# A nanobody interface with a DUF192 protein

The target was a DUF192 domain-containing protein from Rhodobacterales.

Target sequence: MSLKGDWGQADFSVEIADEPDERSLGLMNRPEMPQQAGMLFIYERPQSVSFWMRNTLIPLDMIFIDEDGQVQKVHENAVPLDETPIFGGADILAVLEINGGLASKLGIAEGTLVRHQDLPQDSAAWACE

Starting nanobody, numbered sequentially rather than by an antibody scheme: EVQLVESGGGVVQPGGSLRLSCAASGSDLRRAFAYWYRQAAGIERELIATINLGDITTYVDSVKGRFTISRDNSENTMYLQMNSLRAEDTGLYYCAALFDLGAYFLLYWGQGTLVTVSS

The predicted pose of the binder on its target:
């Protein structure tokens, strides 16, 4: 999975959560995640999505992505075990979760373009080759 | 299919009362954060009342003490009791719910019900 913007480019090795059971579990109960790893949640269609940190043991950055592969919101350093809902946006197709603090360190912000083969390619701002 | 349907809107005099209902189908309000929003003409939609999974309620200052959010889990319905209505309470009232799906939630909206407070 690749991200690019005015800040540069970054690559992550992602697990895909594109089925209800996979999305429901997410990164719950994981004690750690490699710095280059992440989880990409994919919905069947754009949704009004919120997340929380129930049973989630590591800090996460949450990157909310629309159907065109554009980042709409970055929520940095979600607090482990915090059950306060975090609103991502109204037309979210995918969410990337990475280790907390990486988005700020890399400069990942709204308007970042993302590329992955499992995202829609026909409408993509940055399509796969 | 998850649906939220509001009812109970209408025309009322200042100082009057209305009770709005939001009936849910296709999912269970026991597993949801539930909300009432309102939208006056030309203004952004405003969150006015919340009820969480533990039945803890919150209100914006402009409605506190006048409005009460509640839910009846046996009827899968939530309510907004509105008392001491004022002209500035006129607007479209929407219910919304975040249904718990484990690591994430999906937000659903009703279509809105109109409340008119006319002097």
């Amino acid at each position: 999975m690749s991200l690019k913007g005015d800040w540069g480019q970054a690559d992550f090795s992602v697990e895909i959560a594109d089925e209800p059971d996979e999305r429901s579990l997410g990164l719950m109960n994981r004690p750690e995640m490699p710095q280059q790893a992440g989880m990409l949640f994919i919905y069947e269609r754009p949704q009004s999505v919120s997340f929380w940190m129930r049973n989630t043991l590591i800090p996460l950055d949450m990157i909310f992505i629309d159907e065109d592969g554009q980042v709409q919101k970055v929520h940095e350093n979600a607090v482990p075990l915090d059950e306060t809902p975090i609103f991502g946006g109204a037309d979210i197709l995918a969410v990337l979760e990475i280790n907390g603090g990486l988005a700020s360190k890399l400069g990942i912000a709204e308007g970042t373009l993302v590329r992955h083969q499992d995202l829609p390619q026909d409408s993509a701002a940055w399509a796969c080759e | 299919e998850v649906q939220l349907v509001e009812s109970g809107g209408g025309v009322v005099q200042p100082g009057g009362s209305l009770r709005l209902s939001c009936a849910a189908s296709g999912s269970d309000l026991r597993r949801a954060f539930a909300y009432w929003y309102r939208q006056a003409a030309g203004i952004e939609r405003e969150l006015i009342a919340t009820i969480n999974l533990g039945d803890i309620t919150t209100y914006v200052d402009s409605v506190k003490g006048r409005f009460t959010i509640s839910r009846d889990n046996s009827e899968n319905t939530m309510y907004l009791q509105m008392n001491s209505l004022r002209a500035e309470d006129t607007g479209l009232y929407y219910c919304a719910a975040l249904f718990d799906l484990g690591a994430y939630f999906l937000l659903y909206w009703g279509q809105g019900t109109l409340v008119t407070v006319s002097s």

All structures and binding effects described here were inferred by computation, not observed in experiments.

## The first part of CDR3

The first design carried D100Q and L101S in CDR3 and was predicted to come out far behind the starting nanobody. Binder D100 had rested against target W52 and formed a salt bridge with target R54, while the backbone of binder L101 had hydrogen-bonded to target S24. Glutamine removed the charge needed for the salt bridge, but the mutant could not be placed reliably on the target, and neither mutation could be singled out. The starting nanobody remained the template, meaning the best design so far and the basis for the next.

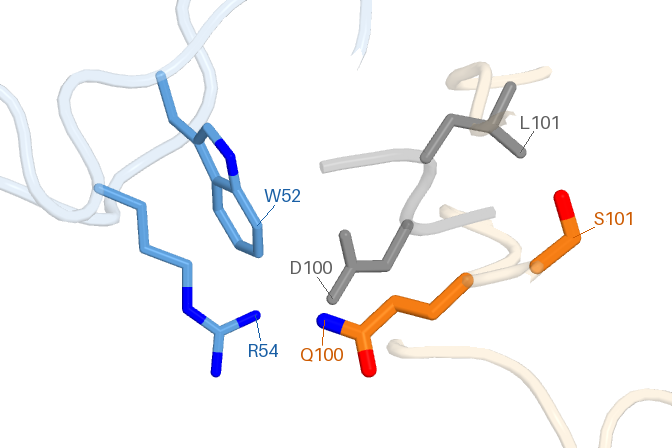
D100Q and L101S are shown with target W52 and R54, with old side chains in gray, new ones in orange and target residues in blue. These views use one predicted model apiece and draw its polar contacts as dashes; the text goes by what most predictions agree on, which may be fewer bonds.

Introducing D100S and A103R was predicted to raise binding greatly. Binder S100 gave up the salt bridge and only grazed target W52. Binder R103 kept the backbone hydrogen bonds that alanine had made with target S24 and W52, and also packed against target S24, M28, F51 and T56. It added hydrogen bonds to target T56 and the W52 backbone, plus a salt bridge with target E97. Arginine's long stem and positive tip plausibly suited this mixed nonpolar and acidic site, although the mutations were not tested separately. Both were carried into the new template.

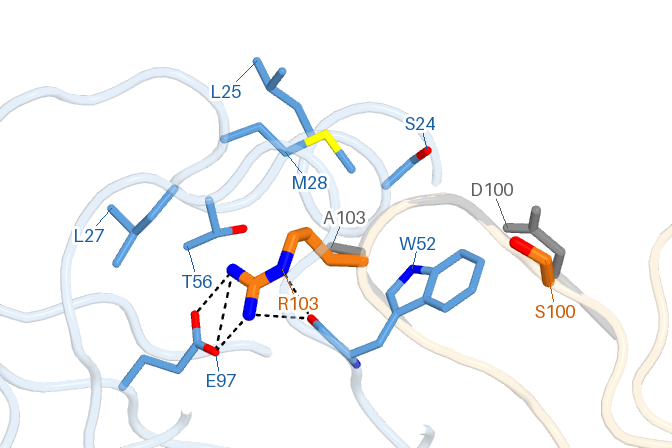
A103R and D100S are shown with target S24, L25, L27, M28, W52, T56 and E97.

Against the target, L98T made for a much worse predicted binder. Binder L98 had only brushed target S50 and P85, and threonine made no lasting contact. Elsewhere, binder S100 settled against target W52, while binder R103 stopped packing against target S24. These small shifts did not explain so large a loss; leucine may have helped support the shape of CDR3.

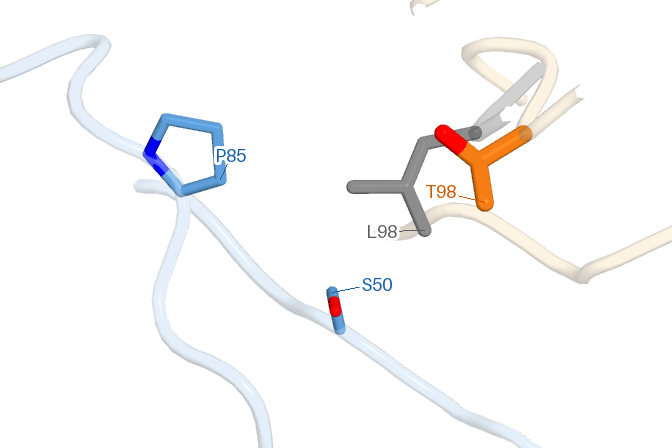
L98T is shown with target S50 and P85.

## Binder positions 104 and 105 and their surroundings

In the model, Y104L appeared to leave the nanobody much worse at binding. Binder Y104 had lain against target R23, Y43 and F51 and hydrogen-bonded to R23. The mutant had no dependable binding pose. Leucine kept a hydrophobic side chain but lacked the flat ring and hydroxyl, which suggested that hydrophobicity alone was not enough here.

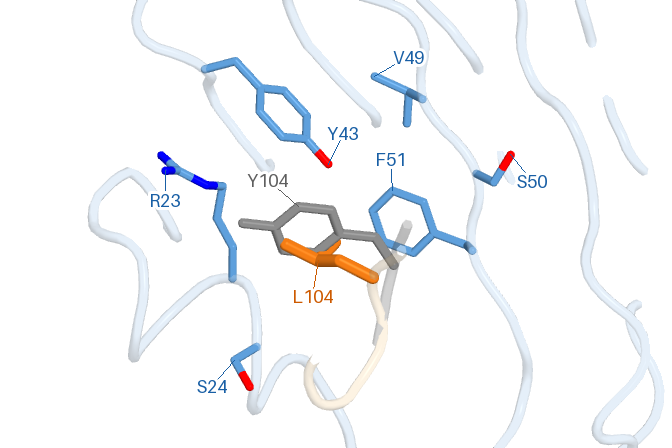
Y104L is shown with target R23, S24, Y43, V49, S50 and F51.

If tested, F105I was expected to come out far behind the template. Binder F105 had paired its backbone with that of target S50 and packed against target S50, F51, W52 and P85. With isoleucine, the position of the nanobody became uncertain. Isoleucine branches right beside the backbone, and that shape may have fitted poorly where the two chains ran close together.

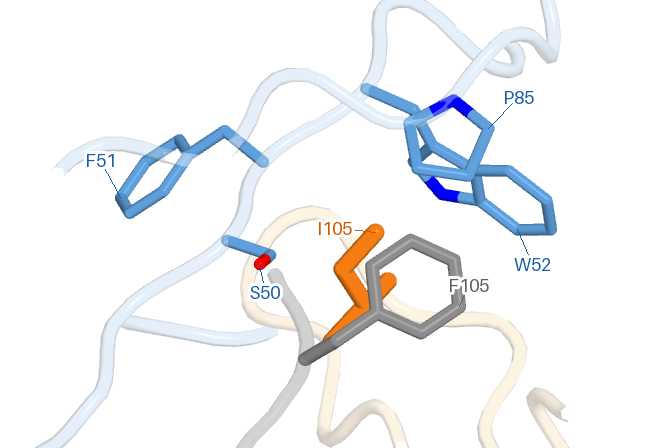
F105I is shown with target S50, F51, W52 and P85.

Introducing R103L and Y104D was predicted to lower binding sharply. Leucine could not reproduce the arginine's salt bridge with target E97 or its hydrogen bond to target T56. Aspartate put a small charged group where a ring had met target Y43 and F51. No trustworthy pose emerged, and either mutation might have been responsible.

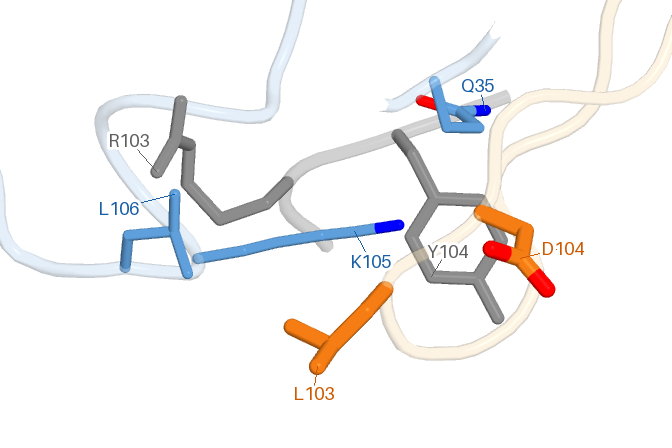
R103L and Y104D are shown with target Q35, K105 and L106, with the old binder laid onto the new pose.

L98F with Y104R made for a much poorer binder in the prediction. Phenylalanine added bulk at a position that had only skimmed the target, and arginine replaced the tyrosine beside target R23. Repulsion between the two arginines was a possible cause, but the complex was too uncertain to show it or to separate the mutations.

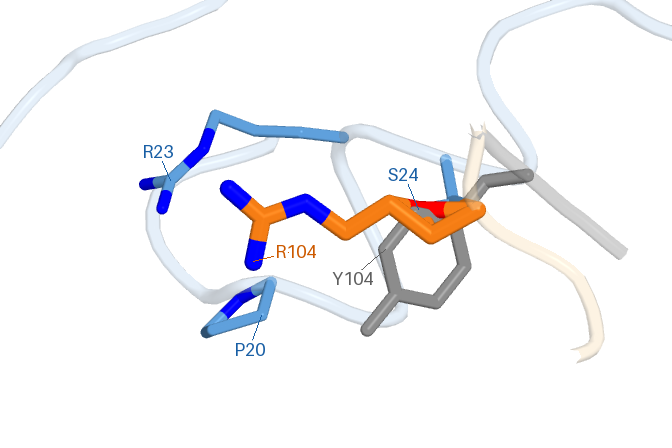
Y104R is shown with target P20, R23 and S24, with the old binder laid onto the new pose.

In the model, L53Q in CDR2 together with Y104A appeared to leave the nanobody far worse at binding. Binder L53 had leaned on target W52, whereas glutamine found no stable partner. Binder A104 still touched target F51 but lost the tyrosine's contacts with target R23 and Y43. Binder F33 also lost its packing against target P85, and binder L107 its backbone hydrogen bond with target S48. The pair thus seemed to loosen the interface beyond the mutated sites.

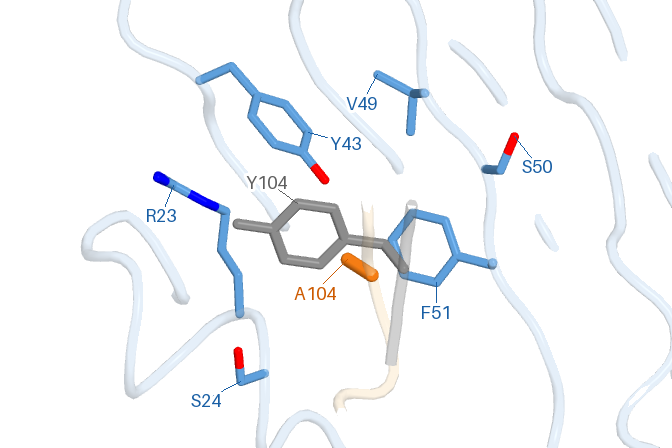
Y104A is shown with target R23, S24, Y43, V49, S50 and F51.

The design with F105L was expected to come out ahead of the template. Leucine kept the backbone hydrogen bond with target S50 and all of phenylalanine's packing partners. Nearby, binder S100 gained packing against target W52, and binder L106 against target V49. Leucine is smaller than phenylalanine and branches farther from the backbone than isoleucine, so it may have let the loop seat more closely. F105L joined D100S and A103R in the template.

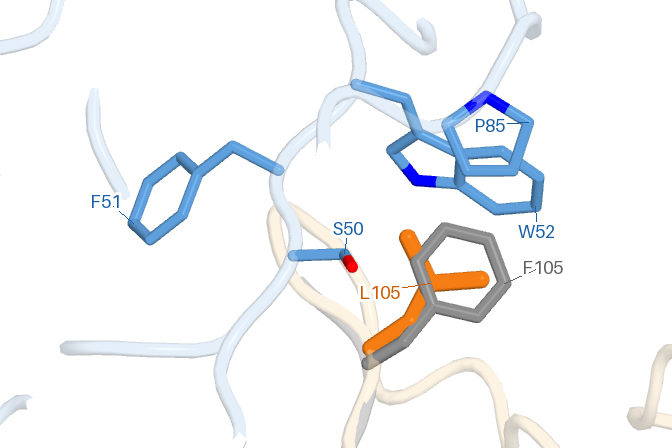
F105L is shown with target S50, F51, W52 and P85.

## Binder positions 100 to 103

Introducing R103E was predicted to lower binding greatly. Glutamate retained the backbone hydrogen bonds with target S24 and W52, packed against target G26, M28 and F51, and hydrogen-bonded to the backbone of target L27. However, it lost the contacts with target T56 and brought a negative charge close to target E97. Binder L98 gained contact with target S50, while binder L105 lost target P85. Exchanging a salt bridge for repulsion was the likeliest explanation, since the site was still occupied.

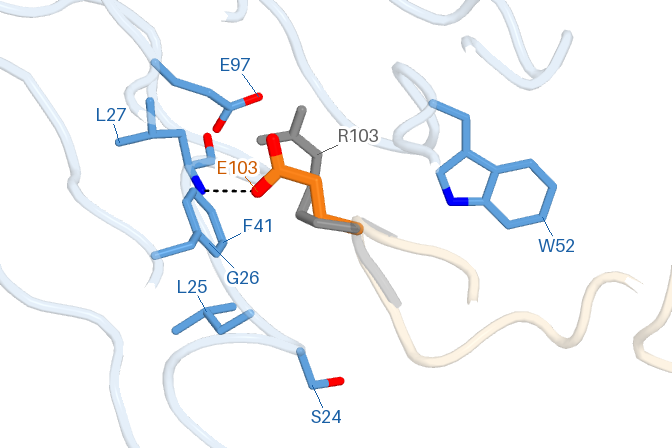
R103E is shown with target S24, L25, G26, L27, F41, W52 and E97.

Against the target, S100D with L101G made for a much worse predicted binder. Binder D100 recovered the salt bridge with target R54, and binder G101 made a backbone hydrogen bond to target S24, which leucine had only grazed. The one loss was the packing of binder L105 against target F51, so the contacts did not account well for the result. Glycine may have made the loop too flexible, and a salt bridge does not always repay the cost of stripping water from its charges.

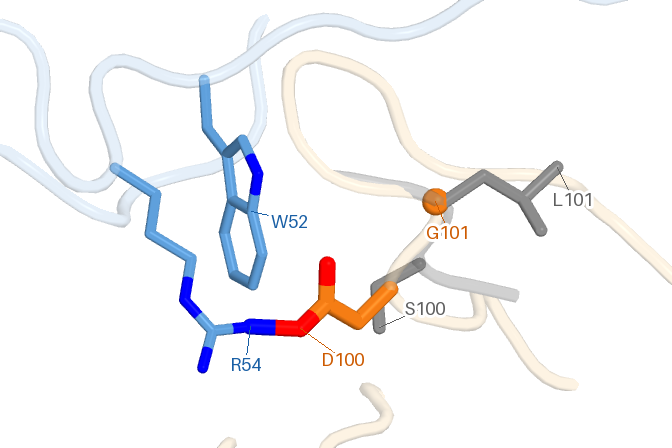
S100D and L101G are shown with target W52 and R54.

In the model, L101Q with R103S appeared to leave the nanobody worse at binding. Binder Q101 gained a backbone hydrogen bond to target S24, and binder S103 bonded to the backbones of target R23 and S24. The arginine's contacts with target M28, F51, W52, T56 and E97 were gone. Binder L98 also picked up target S50, while binder L105 lost target P85. Serine was probably too short to fill the site, though its effect was not isolated.

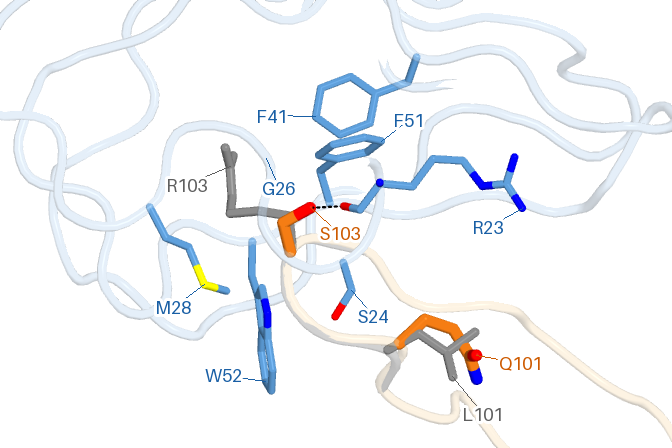
R103S and L101Q are shown with target R23, S24, G26, M28, F41, F51 and W52.

## The CDR3 strand and its flanks

If tested, L107H was expected to come out behind the template. Binder L107 had contributed a backbone hydrogen bond with target S48. Histidine kept it, packed against target S48, V49 and F87, and hydrogen-bonded to target S50, while binder Y104 gained contact with target V49. These additions did not explain the decline. Partly burying a polar ring may have cost more than the new contacts returned.

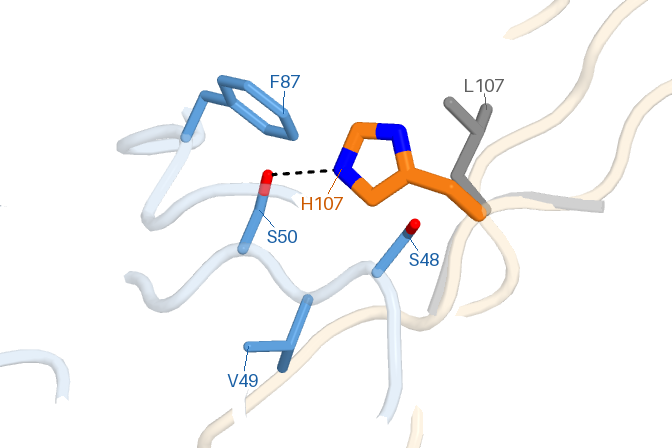
L107H is shown with target S48, V49, S50 and F87.

Introducing R103N and L106S was predicted to weaken binding severely. Asparagine lacked the reach and charge that had linked binder R103 to target E97. Serine removed most of the nonpolar surface that binder L106 had laid against target Q47 and V49. The mutant had no reliable pose, and the share of each mutation remained unknown.

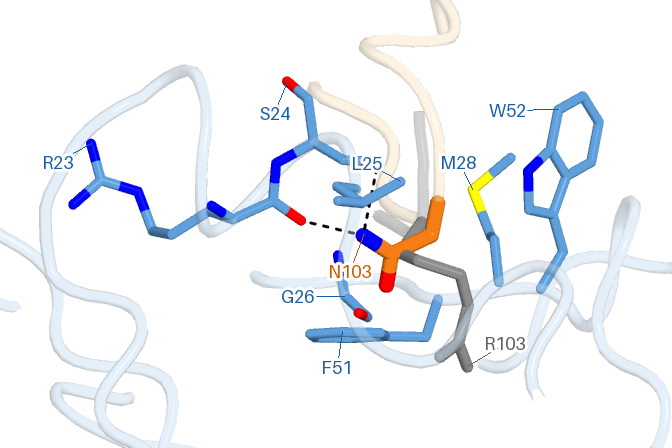
R103N is shown with target R23, S24, L25, G26, M28, F51 and W52.

R31M in CDR1, combined with L98D, made for a far worse binder in the prediction. Binder R31 had made no persistent target contact, while binder L98 rested against target P85 in this template. The new complex was too uncertain to interpret. A charge at position 98 was a plausible liability, consistent with the predicted loss for the polar L98T, but an effect of R31M could not be excluded.

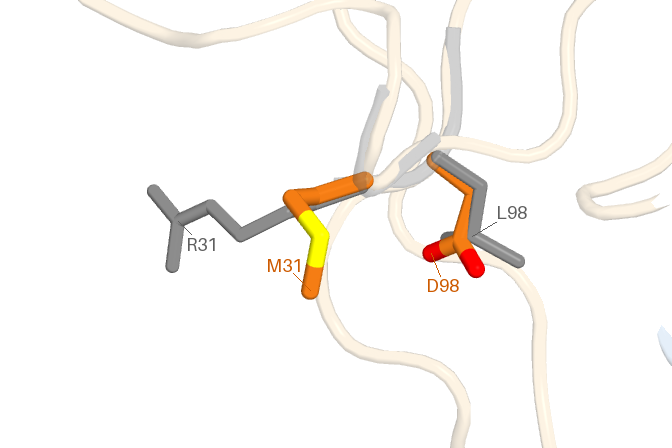
L98D and R31M are shown with the old binder laid onto the new pose and no target residue close enough to draw.

In the model, R103L with L105S appeared to leave the nanobody much less able to bind. The first mutation removed the side-chain bonds to target T56 and E97, and the second put a small polar group where leucine had covered target F51, W52 and P85. No convincing pose was found, possibly because both sites had lost a suitable partner.

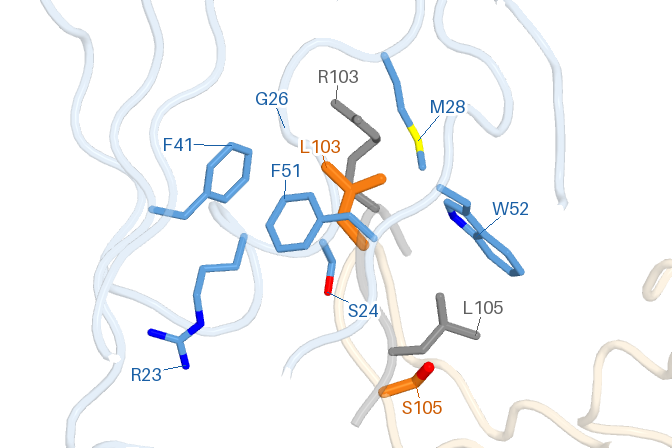
R103L and L105S are shown with target R23, S24, G26, M28, F41, F51 and W52.

The design with G102N and L105Y was expected to come out far behind the template. Binder G102 had made a backbone hydrogen bond to target W52, against which binder L105 had also packed. Glycine allows turns that other residues adopt less easily, and tyrosine is larger and more polar than leucine. Either mutation could therefore have disturbed the loop, but the mutant could not be positioned well enough to tell.

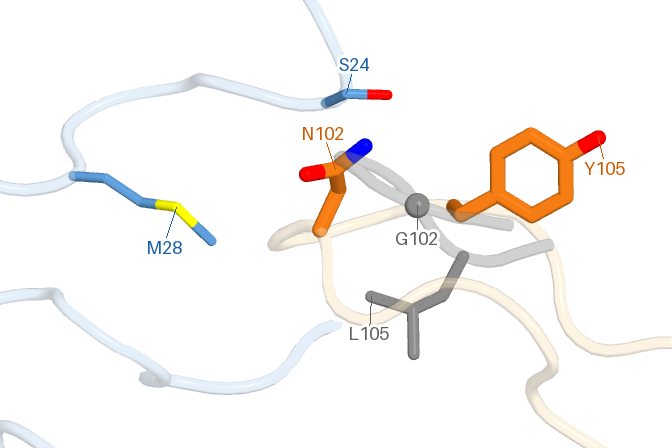
L105Y and G102N are shown with target S24 and M28, with the old binder laid onto the new pose.

## The interface as a whole

The best design overall carried D100S, A103R and F105L. It was predicted to bind far better than the starting nanobody, with moderate confidence in its modelled interface.

Final sequence: EVQLVESGGGVVQPGGSLRLSCAASGSDLRRAFAYWYRQAAGIERELIATINLGDITTYVDSVKGRFTISRDNSENTMYLQMNSLRAEDTGLYYCAALFSLGRYLLLYWGQGTLVTVSS

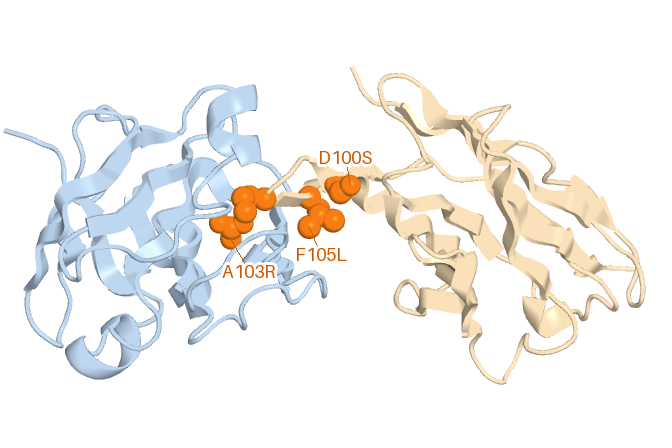
The whole final complex is shown with the target in pale blue, the binder in pale orange and the side chains that differ from the start as orange spheres.

The predictions favored a CDR3 that paired its backbone with the target's, joining binder 103 to target S24 and W52, binder 105 to target S50, and binder 107 to target S48. On that frame, they favored a long, positive arginine at 103 reaching target T56 and E97, and a tyrosine at 104 against target R23, Y43 and F51. At 105, they preferred leucine to phenylalanine, and either by far to isoleucine.

Around this core, the favored design kept hydrophobic binder residues F33, L53 and L98 over the target's W52 and P85 surface, and binder L106 against target Q47 and V49. It also had serine at 100, glycine at 102 and leucines at 101 and 107, and it did without a salt bridge to target R54.

The predictions disfavored a negative charge at binder 103, loss of the ring at 104, isoleucine at 105, threonine at 98 and histidine at 107. Shorter neutral residues at 103 and replacements at 53, 101, 102 and 106 also fared poorly, though only paired mutations tested them. Matching shape and charge appeared to matter more for predicted binding than simply adding contacts.